The target is a GTP-binding protein from *Cuniculiplasma*; the chain used here may be only one domain of it. The structures and outcomes below are all computed: no measured affinity supports any statement about binding, and each one is a prediction.

Target sequence: MISGRLMWKVSLVGDTESGKSSLISRIVFDSEAGSFINKGLLRKKVSFEDDGKNYHAELIFQEIDGFPDNEKLLAGSSAIIIVVDVTKKLNEGEVTKFIKNSQKKGLLILAANKVDRKYEAVTWKEDLEPMAKKFGLNLYMVSAKQPETVNNMVNGISRLLIGRINGKR

The starting design is a minibinder of 72 residues, built mainly from two long helices.

Starting binder sequence: NVEELEELLEEAIELLEKLVKAFLETVEEIIENPGDEDVKKKIKDAKELSKFIVSLIEIILEIIEEIIREKQ

In silico complex, binder last:
């Protein structure tokens, strides 16, 4: 059974300027100011209770530019967050290819980012939901400017990760 | 408590092993195929892996220091 303290590498993939840095800054510093460049390893401690047990995890973040085909940077990932900018047209083929190539490397999550920019959106929830459902991915509609959306994603990922390793630890 | 810290250390070391394996495989691919058009990307990836590895080693050392403090 799971006990004690866990360490989870969380990789964020997505196009340049999809907002990966701002999401990490929100999680780690409770601030959207991704302009503060942190040269050390970005980490967040999370604590939660599940099924009567207390868990403490260190989330350690790695930002990856683009959607690599056979990317060794994903090594050791517990979770991989696929960041899609809703203000850009979805390259469904590229994202689908990445999902197929990466399903064995960790828990895949789909994050539709920049949802605060509604009037600029060209990719909608109804465009993303069929893809998420087809591959069994959880979809999160997030914005670094809306902390509750990011917190909900982090909590959801944490619970999914516990579910995946239950019985192995 | 010390047991929980030792579990965290074990998790961190396991992650480190995976990252070092990935780094060494990347270096091997570069050496074996230096003319590949993606060699520059592989070198960049190796550098990023090395930065993550160094940072993880620092975290591991912090955990070890805490274990030592708890045993004193």
């Amino acid at each position: 059974m799971i006990s004690g303290r866990l360490m989870w590498k969380v990789s964020l993939v997505g196009d340049t300027e999809s907002g990966k840095s701002s999401l990490i800054s929100r999680i780690v510093f409770d601030s959207e100011a991704g302009s503060f460049i942190n040269k050390g390893l970005l980490r967040k401690k999370v604590s939660f209770e599940d099924d009567g047990k207390n868990y403490h995890a260190e989330l350690i973040f790695q930002e990856i530019d683009g959607f690599p085909d056979n990317e060794k940077l994903l090594a050791g990932s517990s979770a991989i967050i696929i960041v899609v900018d809703v203000t850009k047209k979805l390259n469904e083929g590229e994202v689908t290819k990445f999902i197929k190539n990466s399903q064995k490397k960790g828990l895949l999550i789909l994050a539709a980012n920049k949802v605060d920019r509604k009037y600029e959106a060209v990719t909608w929830k109804e465009d993303l939901e069929p893809m998420a459902k087809k591959f069994g991915l959880n979809l999160y509609m997030v914005s670094a400017k809306q902390p509750e959306t990011v917190n909900n994603m982090v909590n959801g990922i944490s619970r999914l990760l516990i579910g995946r390793i239950n019985g192995k630890r | 408590n010390v047991e929980e810290l030792e579990e965290l250390l074990e998790e961190a070391i396991e992650l480190l092993e995976k990252l070092v394996k990935a780094f060494l495989e990347t270096v091997e691919e570069i050496i074996e195929n230096p003319g590949d058009e993606d060699v520059k990307k592989k070198i960049k990836d190796a550098k990023e892996l090395s930065k993550f590895i160094v940072s993880l080693i620092e975290i591991i050392l912090e955990i070890i220091e805490e274990i030592i403090r708890e045993k004193q």

In the model, the binder lays both helices across the edge of a sheet and a neighboring helix of the target. Helix 1 runs along target strand residues L6, M7 and K9. Its L8 rests on R5, L6 and M7, E11 on L6, A12 on M7, and L15 on M7, K9 and G76. Farther along, L19 meets A75, A22 and E25 lie against K72, and E29 forms a salt bridge with K72. Helix 2 covers the other side. D45 and L49 sit against L73, F52 fills a space among K9, L41, I60 and Q62, S55 and I59 reach L41, and E62 pairs with R43. The interface is thus a greasy stripe with charged residues around it.

Each mutant below is built on the best design so far, called the template. At first, the template is the starting design.

## Mutant 1: L8M, E11K

If L8M and E11K are introduced into the binder, binding to the target is predicted to weaken. Both positions are on helix 1, facing the target's first strand. L8 touches R5, L6 and M7; as methionine it keeps only R5. E11 rests on L6, but K11 makes no steady contact, and nearby L15 lets go of M7. The likely reason is the loss of apolar contact along L6 and M7, though the two mutations cannot be separated. The template is unchanged.

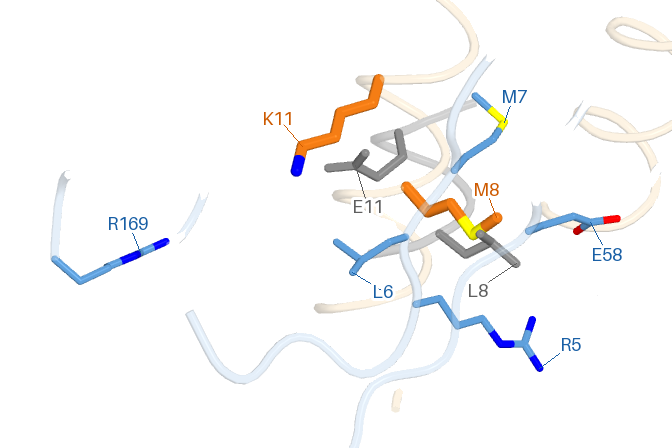
L8M and E11K beside target residues R5, L6 and M7, with the old side chains in gray, the new ones in orange and the target in blue. Only one of the repeated predictions is pictured each time, with dashes for its possible hydrogen bonds; a bond that most other predictions lack is treated as absent in the text.

## Mutant 2: E11Q, I53V

E11Q with I53V leaves the hold of the binder on the target tighter than the template's, by prediction. Position 11 faces the first strand from helix 1. Q11 still lies on L6, as E11 does, and its side chain adds hydrogen bonds to the backbone of R5 and M7. Position 53, on helix 2, has no steady target contact before or after. The neutral amide, able to bond with the strand's backbone, is the probable source of the gain, although I53V came with it. Both mutations enter the template.

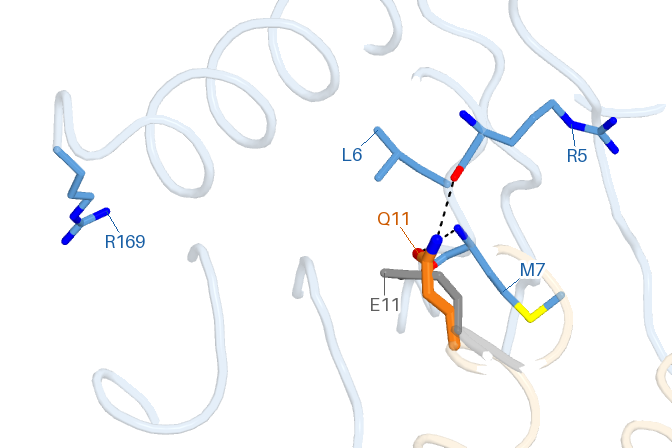
E11Q beside target residues R5, L6 and M7.

## Mutant 3: E4F, A22V, I63M

Shown here is the binder carrying E4F, A22V and I63M, which is predicted to underperform the template by a large margin. E4, near the start of helix 1, lightly touches S3, G4 and R5; F4 leans on I2 and R5 instead. V22 stays against K72 as A22 did, and M63 on helix 2 keeps only the faint touch on M7 that I63 had. Elsewhere, Q11 loses L6, E25 loses K72, and F52 exchanges L41 for F61. L8 gains E58, and the binder's own E58 gains L41. One plausible cost is the loss of a negative charge near the target's R5, but the set does not isolate it. The template stands.

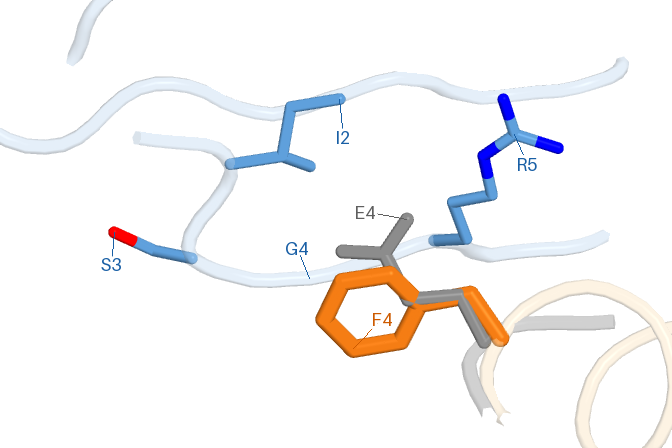
E4F beside target residues I2, S3, G4 and R5.

## Mutant 4: L8F, L15A, I59P

If you make L8F, L15A and I59P in this binder, binding to the target is predicted to go down sharply. In the template, L8 covers R5, L6 and M7, L15 sits on K9 and G76, and I59 on helix 2 rests on R43. The mutant has no reliably modelled placement, so its new contacts cannot be read. Proline within a helix disturbs the backbone hydrogen bonding, which makes I59P a likely contributor; the larger ring at 8 and the smaller side chain at 15 may add to it. The template is kept.

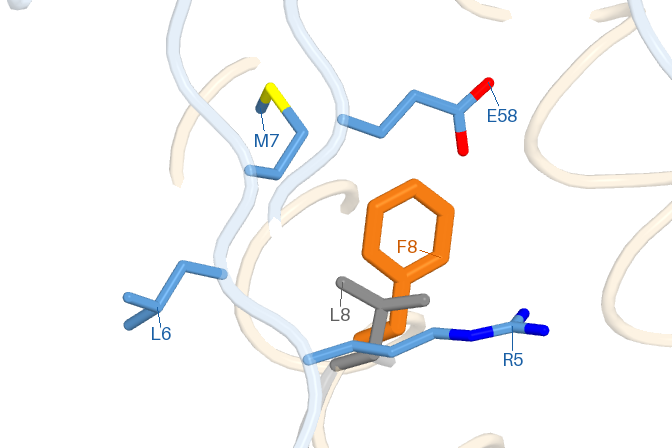
L8F beside target residues R5, L6, M7 and E58.

## Mutant 5: K18D, K51R

For the substitution set K18D, K51R, the predicted standing against the template is a match. Position 18, on helix 1, only grazes A75 and G76, and it does so equally as lysine or aspartate. On helix 2, K51 has no steady contact, while R51 brushes G40 and L41. D45 loses its hydrogen bond to N70, with no net predicted penalty. Both sites appear to be peripheral, where even a reversal of charge matters little. Neither mutation is carried forward.

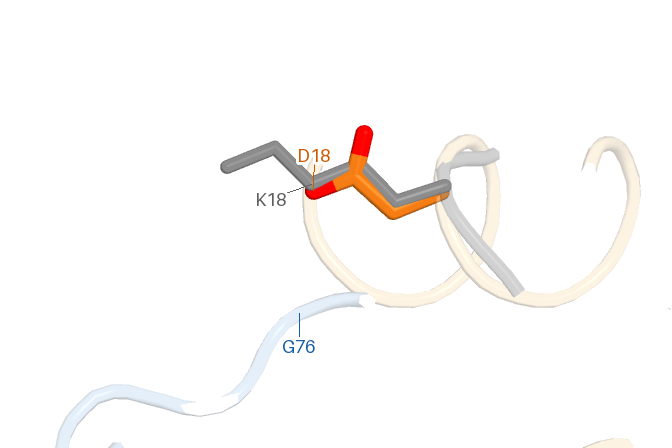
K18D beside target residue G76.

## Mutant 6: L15F, D45N, E58R

The complex between the target and the L15F, D45N, E58R mutant is predicted to bind far less tightly than the template. F15 holds the same K9 and G76 as L15. On helix 2, D45 bonds to N70 and lies on L73; N45 keeps L73, adds I64 and D65, and bonds to the backbone of D65. R58 just reaches G40, where E58 had nothing steady, and K41 and K44 now lean on D65. Helix 1 pays for this: L8 loses M7, and Q11 loses both L6 and its bond to the R5 backbone. The new polar contacts probably do not make up for that weakened strand contact, but no single mutation can be blamed. The template is unchanged.

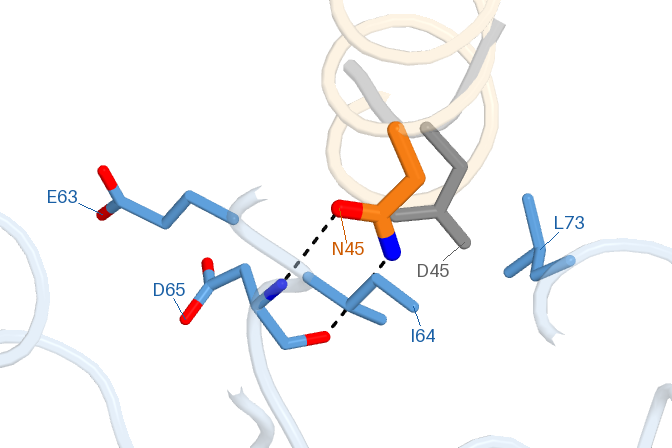
D45N beside target residues E63, I64, D65 and L73.

## Mutant 7: E62V, I63E

If E62V and I63E are introduced into the binder, binding to the target is expected to weaken. Both lie toward the end of helix 2. E62 forms a salt bridge with R43, and V62 has no steady contact. I63 grazes M7, whereas E63 places its negative charge close to the target's E58. I59 gains L41, while L8 loses L6. Repulsion between like charges at position 63 is a reasonable explanation, with the missing salt bridge a possible second factor. The template stays.

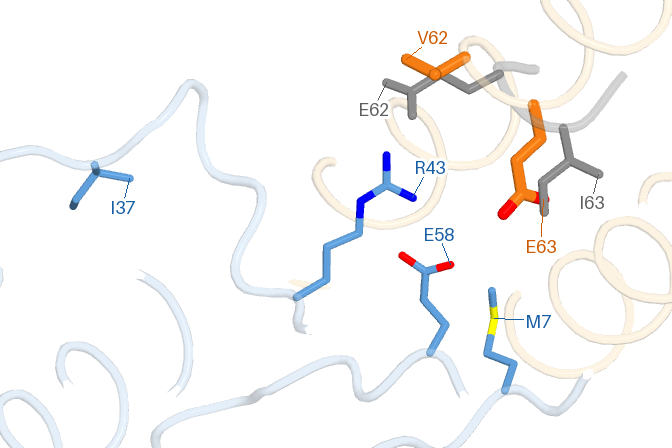
I63E and E62V beside target residues M7, I37, R43 and E58.

## Mutant 8: L8Y, L15N, F52H

L8Y, L15N and F52H together leave the binder's predicted hold on the target looser than the template's. Y8 keeps R5, L6 and M7 and adds packing and a hydrogen bond to E58. L15, which sits on K9 and G76, becomes an asparagine that only brushes M7 and G76. F52, set among K9, L41, I60 and Q62, becomes a histidine that touches and bonds to Q62 alone. Small gains appear at E4, D45 and L49. The probable cost is polar side chains at 15 and 52, where apolar ones had been. None of the three is kept.

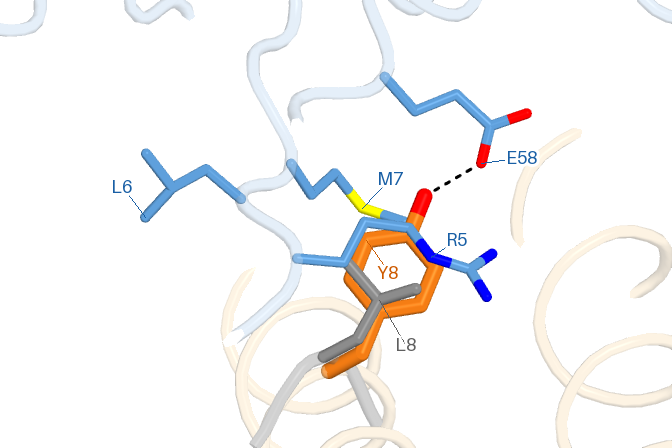
L8Y beside target residues R5, L6, M7 and E58.

## Mutant 9: A12G, E48Q, E62L

Shown here is the binder carrying A12G, E48Q and E62L, which is predicted to outperform the template. On helix 1, A12 rests on M7 and G12 only skims it. On helix 2, E48 grazes Q62 and L73, while Q48 settles firmly on L73. L62 gives up the salt bridge with R43 for faint touches on L41 and R43. F52 exchanges L41 for F61, E58 gains L41, S55 loses L41, and Q11 loses L6. A neutral side chain against apolar L73 may help, though the contacts do not settle which mutation matters. The set does show that the R43 salt bridge is not indispensable. All three mutations join the template.

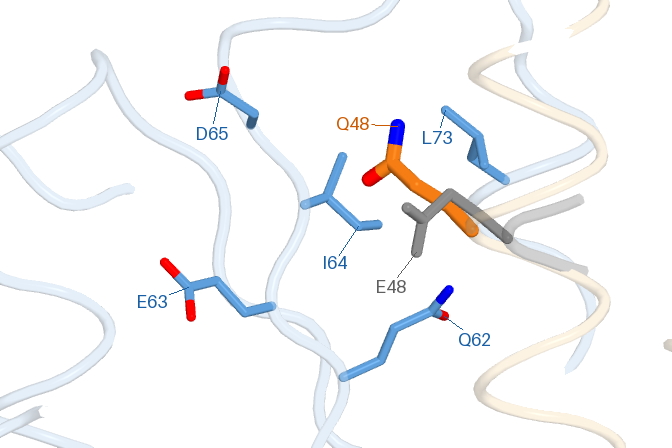
E48Q beside target residues Q62, E63, I64, D65 and L73.

## Mutant 10: L8M, S55Y

If you make L8M and S55Y in this binder, binding to the target is predicted to go down by a large amount. M8 keeps R5, M7 and E58 but loses L6. S55, on helix 2, hardly reaches L41; Y55 spreads over L41, L42 and I60 and bonds to the backbone of L42 and R43. Q11 regains L6, but K44 loses its salt bridge with D65, and F52 loses F61. The contacts alone do not explain so large a drop. A bulky ring in place of a small serine may crowd the interface. The template holds.

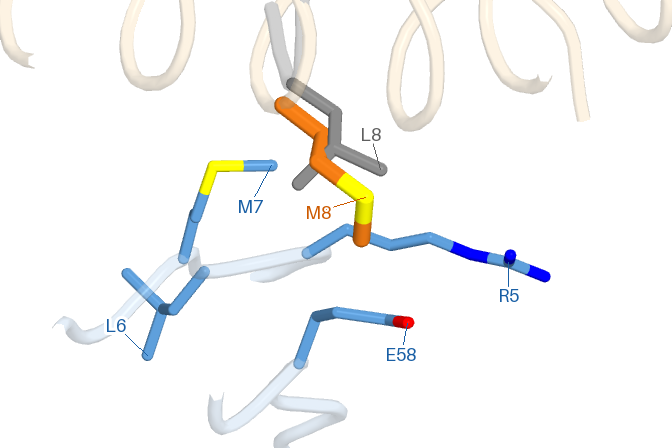
L8M beside target residues R5, L6, M7 and E58.

## Mutant 11: L19V, L56M

For the substitution set L19V, L56M, the predicted standing against the template is better. On helix 1, L19 lies on A75, and the smaller V19 just touches K9 and A75. On helix 2, L56 lightly meets M7 and I60, while M56 sits firmly on I60. Around them, Q11 regains L6, K18 settles on G76, and E4 moves from R5 to G4. The long, apolar methionine against I60 is a likely contributor, but the pair was made together. Both mutations enter the template.

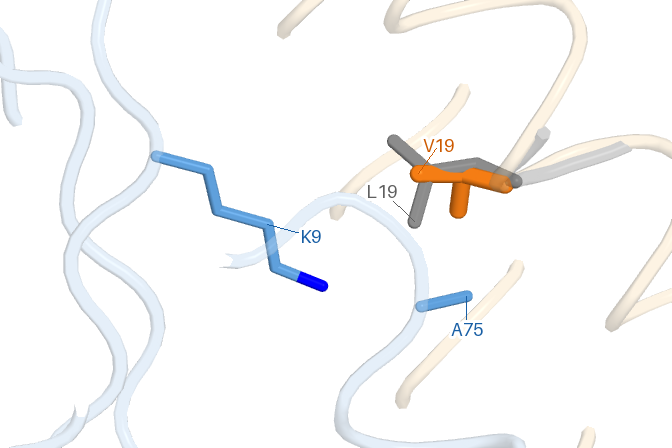
L19V beside target residues K9 and A75.

## Mutant 12: K18F, D45T

The complex between the target and the K18F, D45T mutant is predicted to bind less tightly than the template. F18 stays on G76, as K18 did. T45 stays on L73 but loses the hydrogen bond that D45 makes to N70. E4 shifts from G4 to R5, Q48 bonds to the backbone of E63, and I59 loses L41. The missing N70 bond is a tempting reason, yet K18D with K51R lost it too at no predicted cost, so it cannot be the whole explanation. The template is unchanged.

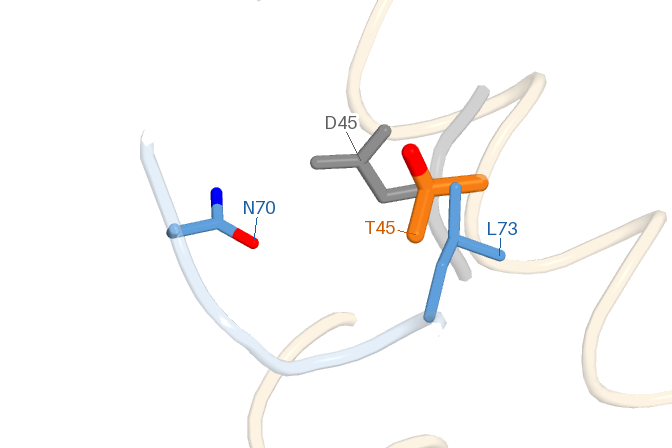
D45T beside target residues N70 and L73.

## Mutant 13: L8M, E25P, M56I

If L8M, E25P and M56I are introduced into the binder, binding to the target is predicted to weaken greatly. M8 holds R5, L6 and M7 and adds E58. P25, well inside helix 1, merely grazes K72, where E25 lies against it. I56 loses the contact M56 has with I60. E4 gains a salt bridge with R5 but leaves G4. Proline's disruption of the helix is the likeliest large cost, and the loss at 56 may add to it. The template remains.

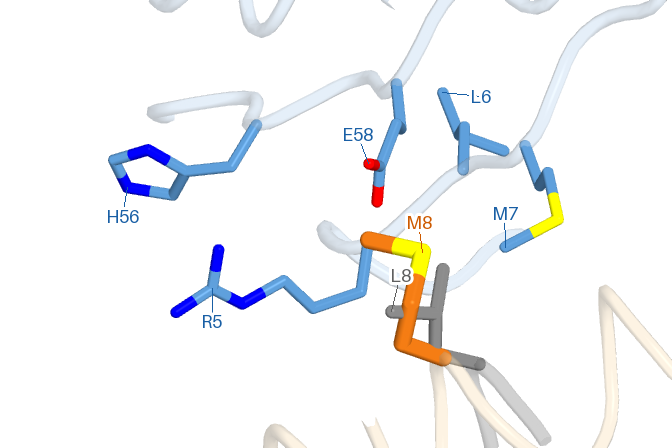
L8M beside target residues R5, L6, M7, H56 and E58.

## Mutant 14: Q11I, K18F, E58D

Q11I, K18F and E58D leave the hold of the binder on the target looser than the template's, by prediction. Q11 rests on L6 and bonds to the backbone of R5 and M7; I11 only skims R5 and M7. F18 drops G76 for a faint touch on A75. D58 keeps L41, as E58 did, and E4 loses G4. Isoleucine's side chain cannot form hydrogen bonds, which probably accounts for part of the loss. The template is kept.

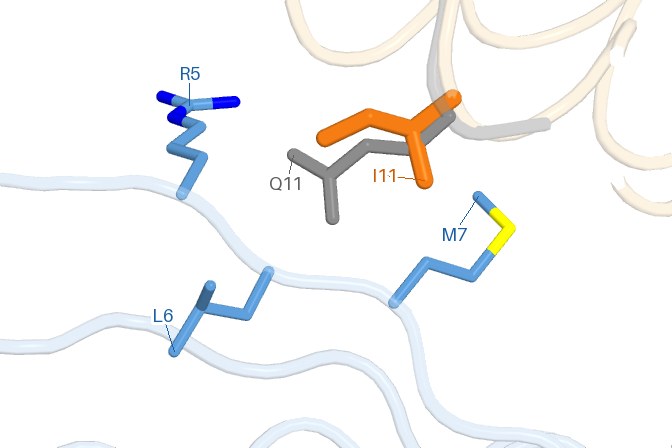
Q11I beside target residues R5, L6 and M7.

## Mutant 15: D45Y, F52H

Shown here is the binder carrying D45Y and F52H, which is predicted to underperform the template. Y45 lies across P68, N70 and L73 and bonds to D69, both side chain and backbone, in place of D45's bond to N70. F52 rests on K9, I60 and Q62; H52 keeps only Q62, bonding to it and to the backbone of E63. Q48 loses its own backbone's hydrogen bond to Q62. A polar ring is probably a poor substitute for phenylalanine beside I60, whatever Y45 contributes. Neither mutation is retained.

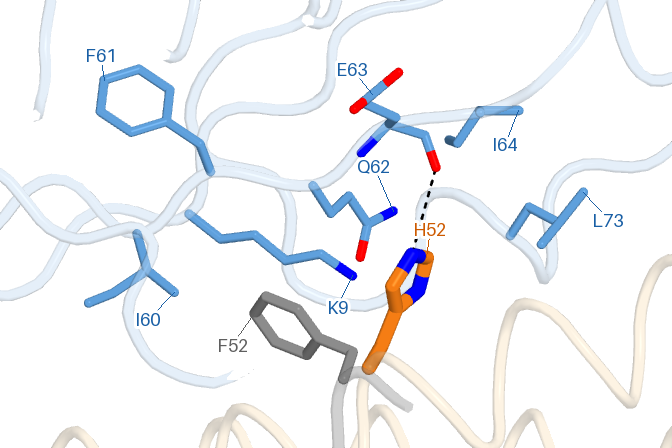
F52H beside target residues K9, I60, F61, Q62, E63, I64 and L73.

## Mutant 16: E4K, L49F

If you make E4K and L49F in this binder, binding to the target is predicted to go down. K4 still sits on G4, as E4 did. F49, on helix 2, keeps L73 and adds K72. In exchange, Q11 loses L6 and Q48 loses L73. Reversing the charge at position 4, close to R5, is a plausible cost, but the larger ring at 49 may matter as well. The template stays as it was.

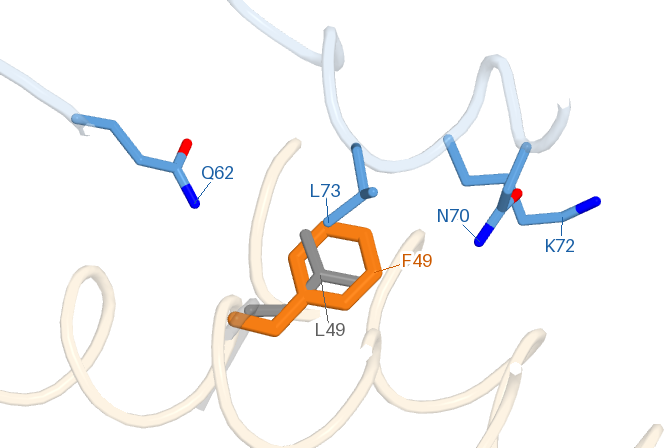
L49F beside target residues Q62, N70, K72 and L73.

## The final design

The best design is the template after L19V and L56M. It carries E11Q, A12G, L19V, E48Q, I53V, L56M and E62L, and is predicted to bind far better than the starting design.

Final binder sequence: NVEELEELLEQGIELLEKVVKAFLETVEEIIENPGDEDVKKKIKDAKQLSKFVVSMIEIILLIIEEIIREKQ

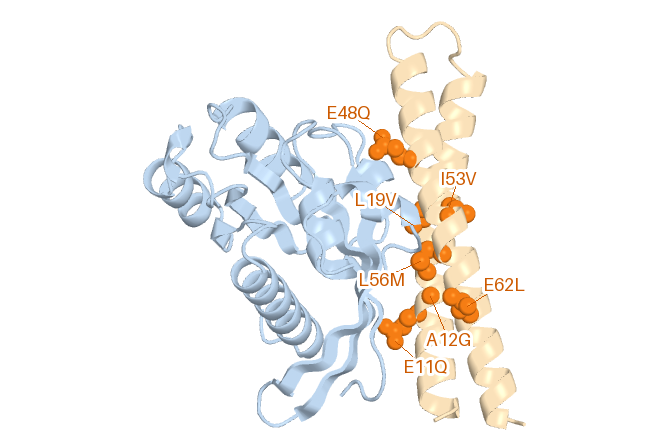
The whole final complex, with the target in pale blue, the binder in pale orange and the side chains that differ from the start as orange spheres.

## What this target wants from a binder

The predictions favor an apolar stripe along both helices. On helix 1, leucine at 8 covers R5, L6 and M7, and leucine at 15 covers M7, K9 and G76. Methionine, phenylalanine and tyrosine at 8, and alanine, phenylalanine and asparagine at 15, appear only in weaker sets, though always with other mutations. On helix 2, phenylalanine at 52 serves K9, I60 and Q62; histidine there is in a weaker set both times. Methionine at 56 suits I60, and leucine at 49 suits L73.

Position 11 wants a neutral side chain that can bond to the strand's backbone. Glutamine does this, while lysine and isoleucine fall in weaker sets. Glutamine at 48 also suits L73.

Charge works best at the rim. Keeping glutamate at 4, near R5, and aspartate at 45, near N70 and L73, is favored, as every replacement tried falls in a weaker set. In the final model, E29 pairs with K72, K44 with D65, K41 with D69 and E66 with R5. The E62 pairing with R43 can be given up.

What to avoid is proline within either helix, a negative charge at 63 beside the target's E58, and, more tentatively, a bulky ring at 55. New contacts alone are a poor guide: several mutants gain them and are still predicted to bind less well.